# Mutating a nanobody against glutamyl-tRNA amidotransferase

The target is glutamyl-tRNA amidotransferase from Candidatus Vogelbacteria.

Target sequence, possibly a single domain of the protein: MKTAMKNKETVRLSVMRGLSAAFTNEVVAKGRKPDERLSDEEAMAVLKRAANQRKDAAEQFKVGGRPELAASEEAELAIISEFLPAQMNPDDIRRIAEQKKTELGLTDKAKIGILIGAVMKATSGTADGGDVKKIVESLFD

Starting nanobody, numbered sequentially along the chain: EVQLVESGGGLVQTGDSLRLSCAASGSSFGYFLMAWFRQAPGKQRELVARVKNNGNIKYADFAKVRFTISRDTAKQTVYLQMSSLRPEDTAVYYCAVRSLFNEYWGQGTQVTVSS

Co-folded model of the target and the binder:
Amino acid sequence: MKTAMKNKETVRLSVMRGLSAAFTNEVVAKGRKPDERLSDEEAMAVLKRAANQRKDAAEQFKVGGRPELAASEEAELAIISEFLPAQMNPDDIRRIAEQKKTELGLTDKAKIGILIGAVMKATSGTADGGDVKKIVESLFD
Amino acid sequence: EVQLVESGGGLVQTGDSLRLSCAASGSSFGYFLMAWFRQAPGKQRELVARVKNNGNIKYADFAKVRFTISRDTAKQTVYLQMSSLRPEDTAVYYCAVRSLFNEYWGQGTQVTVSS
């Protein structure tokens, strides 16, 4: 128990330091001084990028037969995920997708991409992109 | 600007139930924590309940049995179901939400429980 707690605290500290550096880099990239702050929207974008980077790396390590490295990335992802917003459930995504489909008059299967984009925008990043795609595709048969 | 609007408060009798709700508006980014606090006259503001982005819930001891927190992520709304209300539950109830760098608070809704 204590060893597992120490390892988790070490990973957490490493993740927090990396996020702090990522926030500073983003501030500088926007032409600001390093001690200036990001807005909540800007900080959320940095968090989402950091999370996606870990998710992508974990998948690549699994495909490459390196499960120990994938597990390391997933541990960091879990810590980053503590600060991401709650994820929308599929039933709510479907309700919004149906509403947007009607609102925009999208009846043609070729318009699936337009509806996906509208739904992603309307859910403000709280909906999983894979869920959105699957649900939107189900509305055009 | 993020704004939180609490509703559902009022004057009720001992033993009654109330459901408070709090809707967050003015932001397109979600929150990793949503909570209810209360402040009785002359007392410090205290946590009632909170829910994290992963669904983890914590209650103050006085709330564990009688109160239930829940949320609707699609509406960015958090609820507090209060049952078996007592005069000592009389307070202004505040909604709070957290993003990474900021904590946002509502204006509060009065709950008054008469004997």
């Amino acid at each position: 128990m204590k060893t597992a707690m120490k390892n988790k605290e070490t990973v957490r500290l490493s993740v927090m330091r990396g996020l702090s550096a990522a926030f500073t880099n983003e501030v500088v990239a926007k032409g600001r001084k390093p001690d200036e702050r990001l807005s909540d929207e800007e900080a959320m974008a940095v968090l989402k990028r950091a999370a996606n980077q870990r998710k992508d790396a974990a998948e690549q390590f699994k495909v490459g037969g390196r499960p120990e490295l994938a597990a390391s990335e997933e541990a960091e992802l879990a810590i980053i995920s503590e600060f991401l917003p709650a994820q929308m459930n599929p039933d709510d995504i479907r309700r919004i997708a149906e509403q947007k489909k009607t609102e925009l008059g999208l009846t043609d299967k070729a318009k699936i991409g337009i509806l996906i984009g509208a739904v992603m925008k309307a859910t403000s990043g709280t909906a999983d992109g894979g869920d959105v795609k699957k649900i939107v595709e189900s509305l055009f048969d | 600007e993020v704004q939180l609007v609490e509703s559902g408060g009022g004057l009720v009798q001992t033993g009654d139930s109330l459901r408070l709700s709090c809707a967050a508006s003015g932001s397109s980014f979600g929150y990793f924590l949503m909570a209810w606090f209360r402040q009785a006259p002359g007392k410090q503001r205290e946590l009632v309940a909170r829910v994290k982005n992963n669904g983890n819930i914590k209650y103050a001891d006085f709330a564990k049995v009688r109160f239930t927190i829940s949320r609707d992520t699609a509406k960015q709304t958090v609820y507090l179901q209060m049952s078996s209300l007592r005069p000592e539950d009389t307070a202004v109830y505040y909604c709070a939400v957290r993003s990474l760098f900021n904590e946002y608070w509502g204006q509060g809704t009065q709950v008054t429980v008469s004997s």

All structures and binding outcomes here are computed by a model, and none has been measured.

## L to F at position 100

With L to F at position 100, in CDR3, the design ranks higher than the starting nanobody and becomes the incumbent. The leucine sits against a hydrophobic patch formed by the target's F23, L47 and F83. Phenylalanine keeps those contacts and also reaches target M16. The larger ring probably fills the patch more completely, and it suits a site lined with aromatic residues.

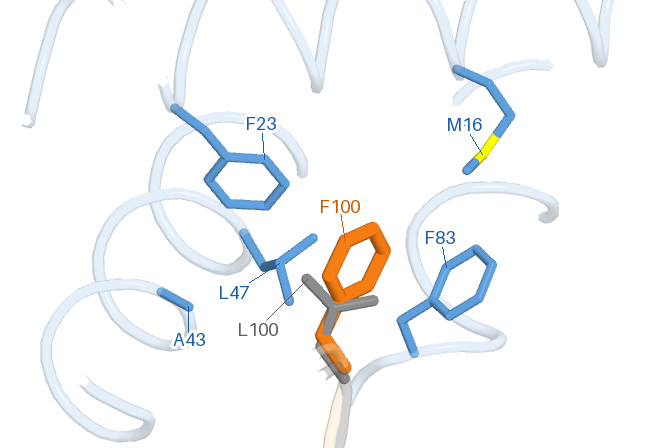
L to F at position 100, with the old side chain in gray, the new one in orange, and target M16, F23, A43, L47 and F83 in blue. Here and below, any dashes link polar atoms that lie close in one sampled model; some don't hold up in repeat predictions, and the text doesn't count them.

## F to I at position 32

In CDR1, F to I at position 32 is predicted to destabilize the complex severely. The incumbent's ring rests on target E82 and F83, at the end of a helix, whereas the isoleucine design cannot be placed reliably on the target. Isoleucine is still hydrophobic, but its short, branched shape may be a poor substitute for a flat ring.

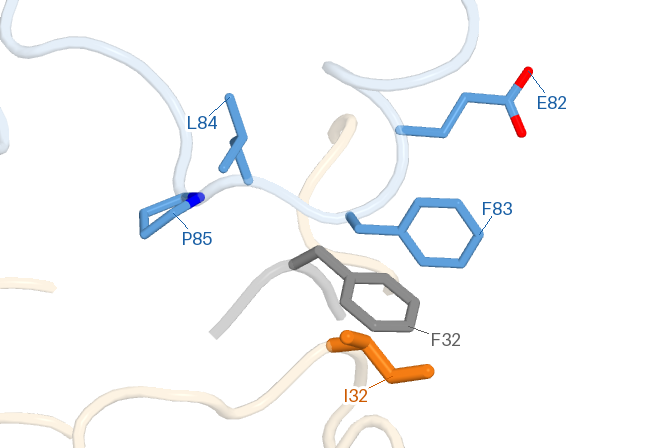
F to I at position 32, beside target E82, F83, L84 and P85.

## F to L at position 32

The design with F to L at position 32 ranks far lower than the incumbent. No convincing binding mode replaces the one in which the ring meets target E82 and F83. Leucine branches farther from the backbone than isoleucine, so the shared problem seems to be the loss of the ring's size or aromatic face.

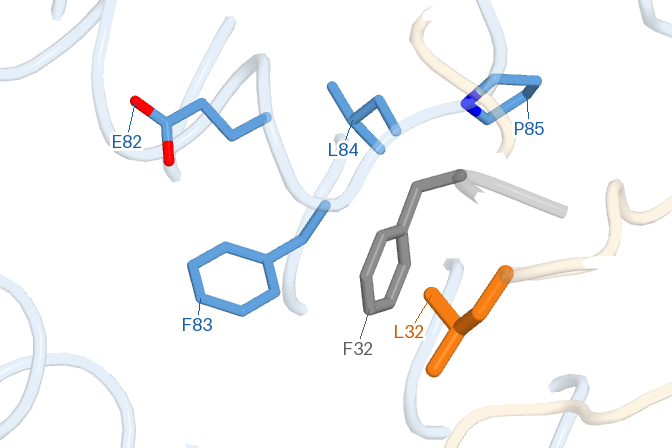
F to L at position 32, with the target stretch from E82 to P85.

## F to Y at position 100

A nanobody carrying F to Y at position 100 is expected to be a much weaker binder. F100 lies among target M16, F23, L47 and F83, and adding a hydroxyl leaves the docking uncertain. That patch probably has neither the room nor a hydrogen-bonding partner for a buried polar group.

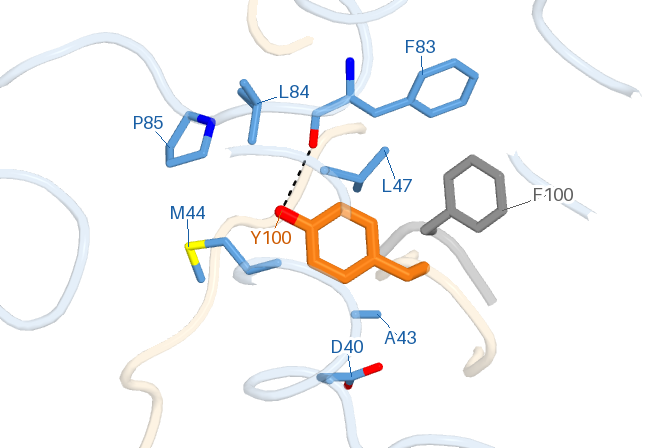
F to Y at position 100, among target residues including A43, M44, L47 and F83.

## S to T at position 28

S to T at position 28, in CDR1, leaves the ranking essentially unchanged. Either side chain only grazes target S124, so the extra methyl group appears to have little to do. The binder's neighboring F29 picks up a contact with target M44, without evident benefit, and the incumbent keeps its serine.

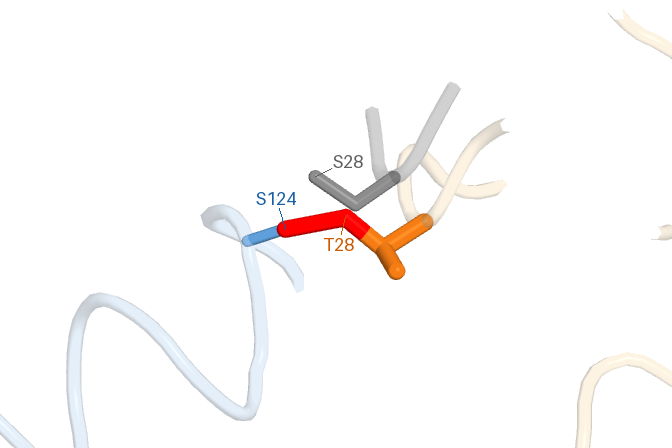
S to T at position 28, near target S124.

## Y to Q at position 104

At the end of CDR3, Y to Q at position 104 is predicted to destabilize the complex greatly. The tyrosine both hydrogen-bonds to target D40 and packs against it, while the glutamine design has no dependable placement. Glutamine can donate a hydrogen bond too, but it is shorter and more flexible, and may fail to hold its donor where the hydroxyl sits.

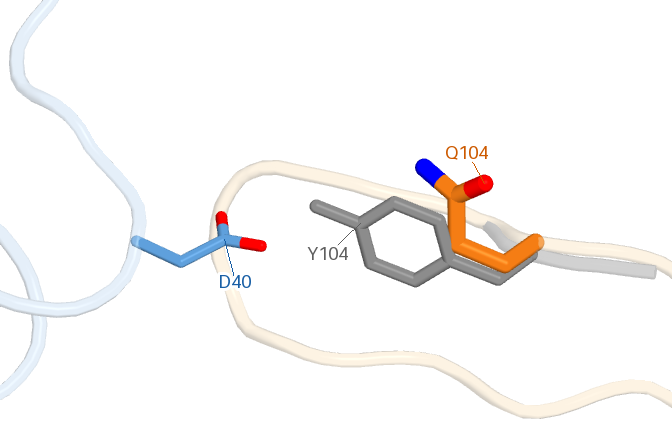
Y to Q at position 104, overlaid on the incumbent's pose beside target D40.

## F to S at position 100

Mutating F to S at position 100 gives a design that ranks far lower. The ring that contacts target M16, F23, L47 and F83 is gone, and the model no longer settles on a complex. Serine is presumably too small and polar to cover that surface. Taken with leucine and tyrosine, it suggests a preference for a large, wholly nonpolar side chain.

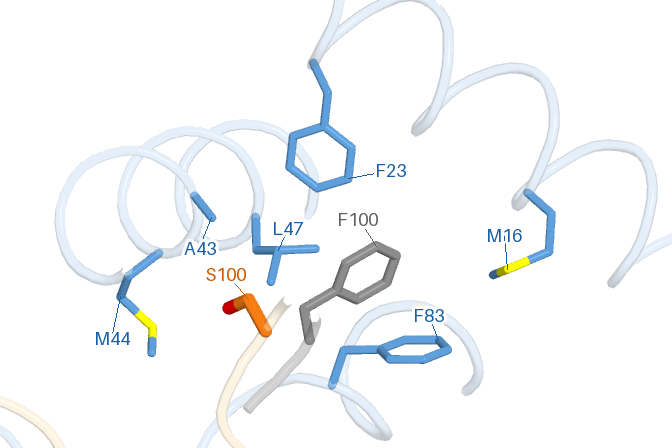
F to S at position 100, facing target M16, F23, A43, M44, L47 and F83.

## N to K at position 102

With N to K at position 102, in CDR3, the nanobody is expected to be a far weaker binder. The asparagine lies against target D40 and hydrogen-bonds to it. Lysine might seem a natural partner for that carboxylate, but no trustworthy pose emerges to support a salt bridge. Its long side chain may simply overshoot a contact that the compact amide fits.

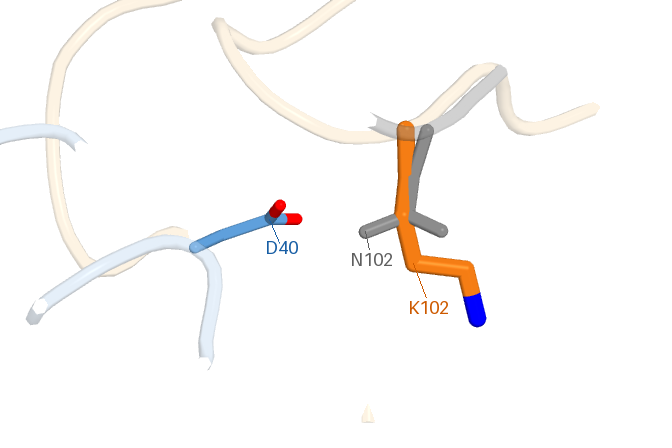
N to K at position 102, superimposed on the incumbent's pose with target D40.

## Y to E at position 104

The design bearing Y to E at position 104 ranks far below the incumbent. It gives up the tyrosine that bonds to and leans on target D40, and its position on the target is unresolved. A charged glutamate cannot donate that hydrogen bond and would probably repel the aspartate.

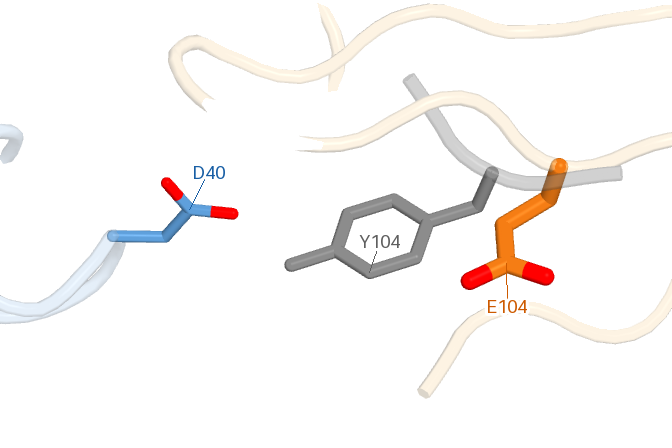
Y to E at position 104, shown with target D40.

## F to D at position 32

A large destabilization of the complex is predicted for F to D at position 32. The ring that covers target E82 and F83 becomes a small acid, and the interface is no longer well defined. Repulsion from target E82 could contribute, but the neutral replacements also fare badly, so losing the ring is the simplest common explanation.

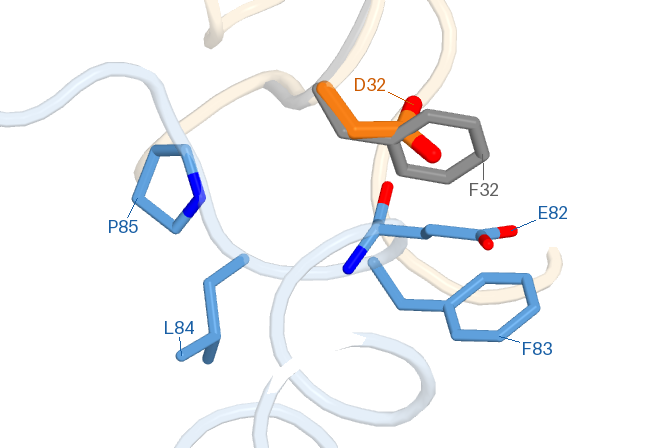
F to D at position 32, laid onto the incumbent's pose next to target E82, F83, L84 and P85.

## N to R at position 53

In CDR2, N to R at position 53 ranks much lower than the incumbent. N53 hydrogen-bonds to the backbone of target S81, E82 and L84 and nestles against target L84, P85 and A86, where a helix runs out into a loop. Such backbone bonds demand close geometric matching. Arginine is likely too long for the niche, although its modelled placement is too uncertain to show this.

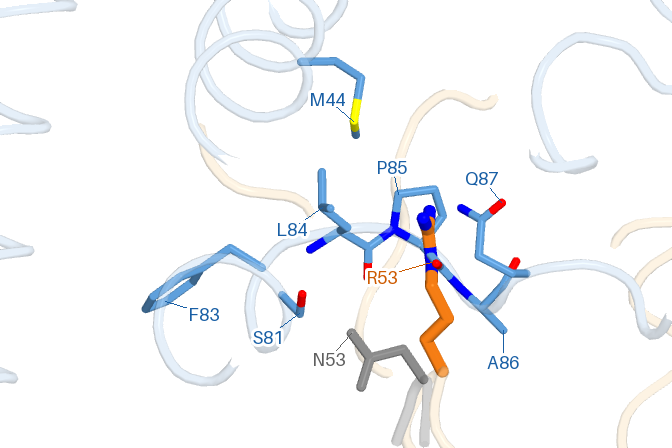
N to R at position 53, placed on the incumbent's pose near target residues including S81, L84, P85 and A86.

## S to T at position 99

S to T at position 99, in CDR3, is predicted to stabilize the complex, and it joins F100 in the new incumbent. Threonine preserves serine's hydrogen bond to target D40 and adds packing against the same residue. Elsewhere, the binder's S28 gains a hydrogen bond to target E41. The added methyl group plausibly tightens the fit while leaving the hydroxyl in place, though either new contact could account for the gain.

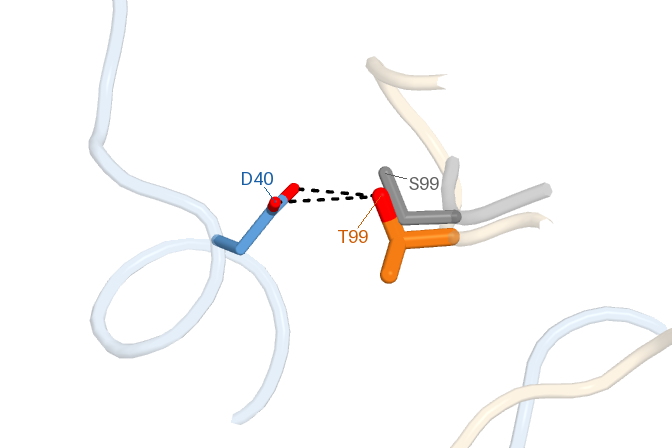
S to T at position 99, next to target D40.

## N to D at position 53

The nanobody with N to D at position 53 is expected to be a much weaker binder than the new incumbent. Asparagine bonds to the backbone of target S81, E82 and L84, but aspartate, despite its nearly identical shape, yields no reliable complex. The end of a helix typically exposes carbonyl oxygens, which need a donor that a carboxylate lacks. With the arginine result, this suggests that both size and donor chemistry matter.

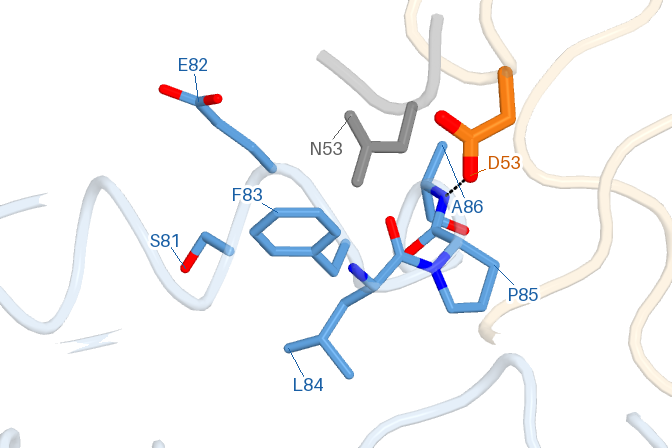
N to D at position 53, alongside target residues S81 through A86.

## N to L at position 102

After N to L at position 102, the design ranks far lower. The amide that bonds to and packs against target D40 gives way to a hydrocarbon of similar size, and the model cannot dock the result with confidence. Leucine would probably shield the carboxylate from water without offering a hydrogen bond. Since lysine also does poorly, a short polar donor appears to be the best fit.

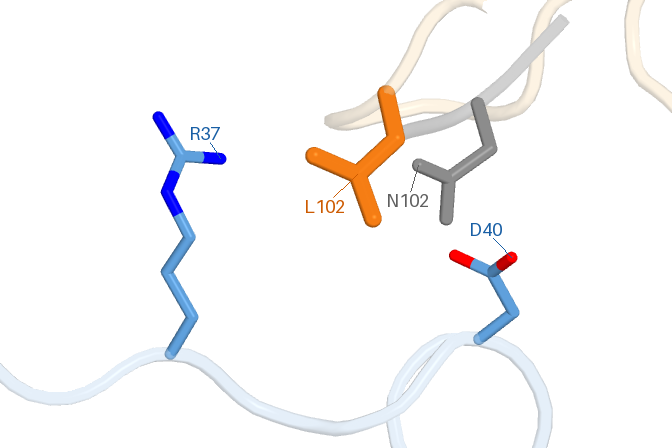
N to L at position 102, with target R37 and D40.

## T to E at position 99

T to E at position 99 is predicted to destabilize the complex sharply. Threonine's hydrogen bond and packing both involve target D40, and with glutamate no clear binding arrangement is found. The likely cause is a longer, negatively charged side chain pressed toward another acid.

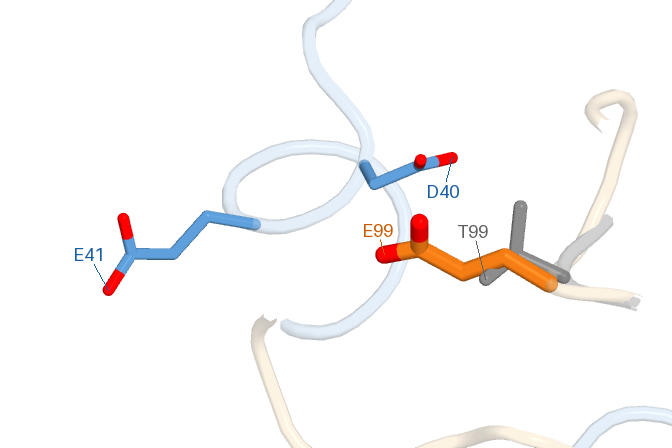
T to E at position 99, overlaid on the incumbent's pose at target D40.

## T to N at position 99

The design with T to N at position 99 ranks lower, so T99 stays. Asparagine still hydrogen-bonds to target D40 but does not pack against it, and the binder's N102 loses its packing there too. A donor at this position seems sufficient to keep the binding mode, while threonine's shape may allow a closer fit around the aspartate.

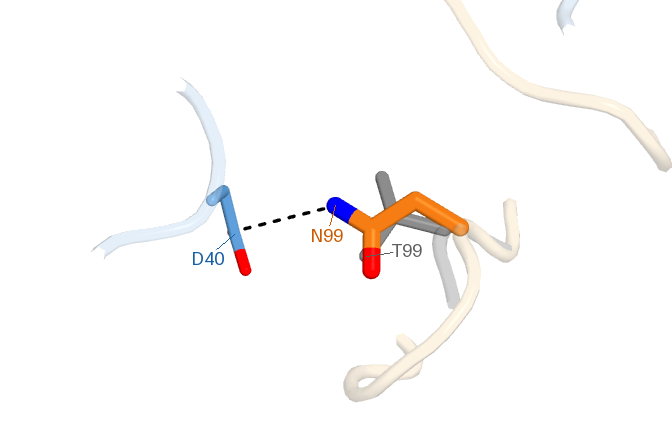
T to N at position 99, beside target D40.

## F to P at position 29

With F to P at position 29, in CDR1, the design ranks about level with the incumbent, which is retained. Proline touches target D40, E41 and M44, just as phenylalanine does. The hydrogen bond to target E41 passes from the binder's S28 to its S27, binder F101 gains packing on target R37, and binder N102 loses packing on target D40. These shifts may roughly cancel, and an aromatic ring appears dispensable here.

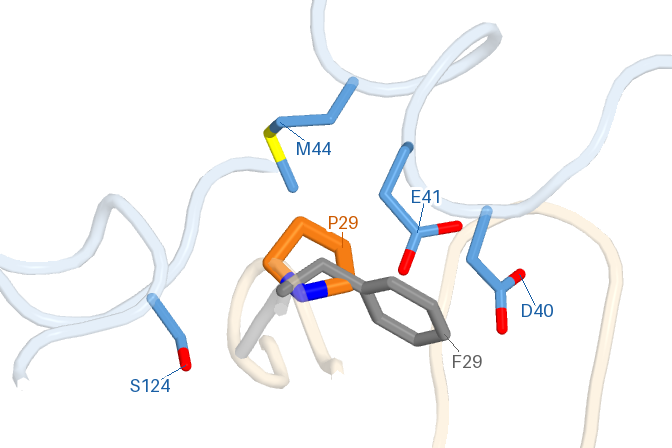
F to P at position 29, with target D40, E41, M44 and S124.

## Y to F at position 104

Y to F at position 104 is expected to make a weaker binder and is not kept. Removing the hydroxyl removes the hydrogen bond to target D40, leaving the ring only brushing that residue. The penalty is smaller than those for glutamine and glutamate, which were tested on the previous incumbent, so the ring may contribute something of its own besides positioning the hydroxyl.

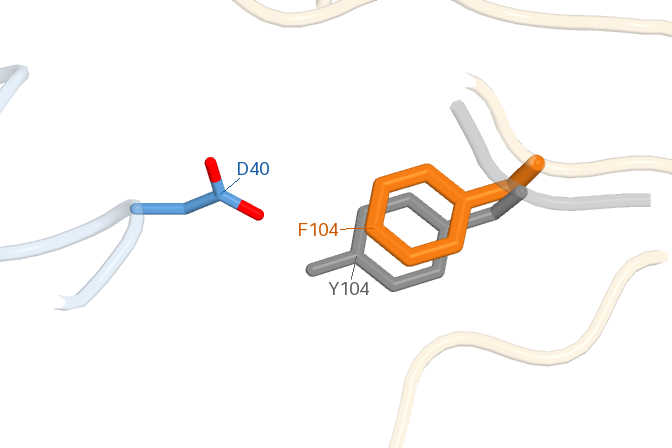
Y to F at position 104, near target D40.

## The final design and what the target favors

The best design carries L to F at position 100 and S to T at position 99. It ranks far higher than the starting nanobody, and its interface is predicted with moderate confidence.

Final sequence: EVQLVESGGGLVQTGDSLRLSCAASGSSFGYFLMAWFRQAPGKQRELVARVKNNGNIKYADFAKVRFTISRDTAKQTVYLQMSSLRPEDTAVYYCAVRTFFNEYWGQGTQVTVSS

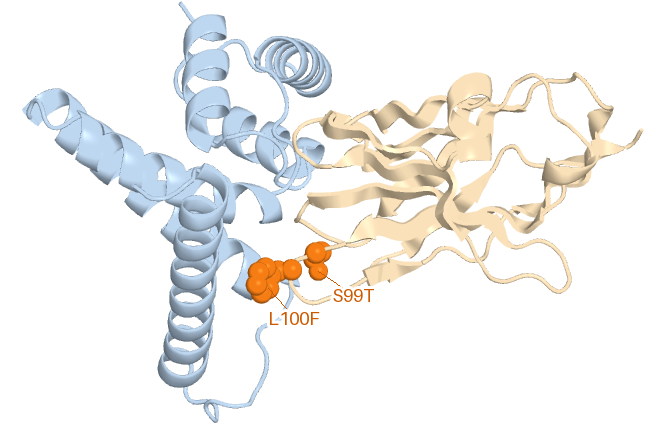
The whole final complex, with the target in pale blue, the binder in pale orange, and the mutated side chains T99 and F100 as orange spheres.

The predictions favor a large, nonpolar side chain at binder position 100 to cover target M16, F23, L47 and F83. Phenylalanine does best and leucine is workable, while tyrosine and serine are strongly disfavored. At binder position 32, against target E82 and F83, they favor phenylalanine over both aliphatic and acidic replacements.

The polar contacts appear just as selective. Target D40 is best served by neutral hydrogen-bond donors of the appropriate length, namely the binder's T99, N102 and Y104. Acids at 99 or 104, lysine or leucine at 102, and glutamine at 104 all carry large predicted penalties. The target backbone at S81, E82 and L84 likewise favors the compact amide of binder N53 over arginine or aspartate.

Binder positions 28 and 29 each tolerate the one mutation tried, and the binder's T73, A74 and F101 make contacts but remain untested. Overall, the predictions favor keeping the donors and the rings at 32 and 104, and adding modest nonpolar bulk where it extends an existing contact.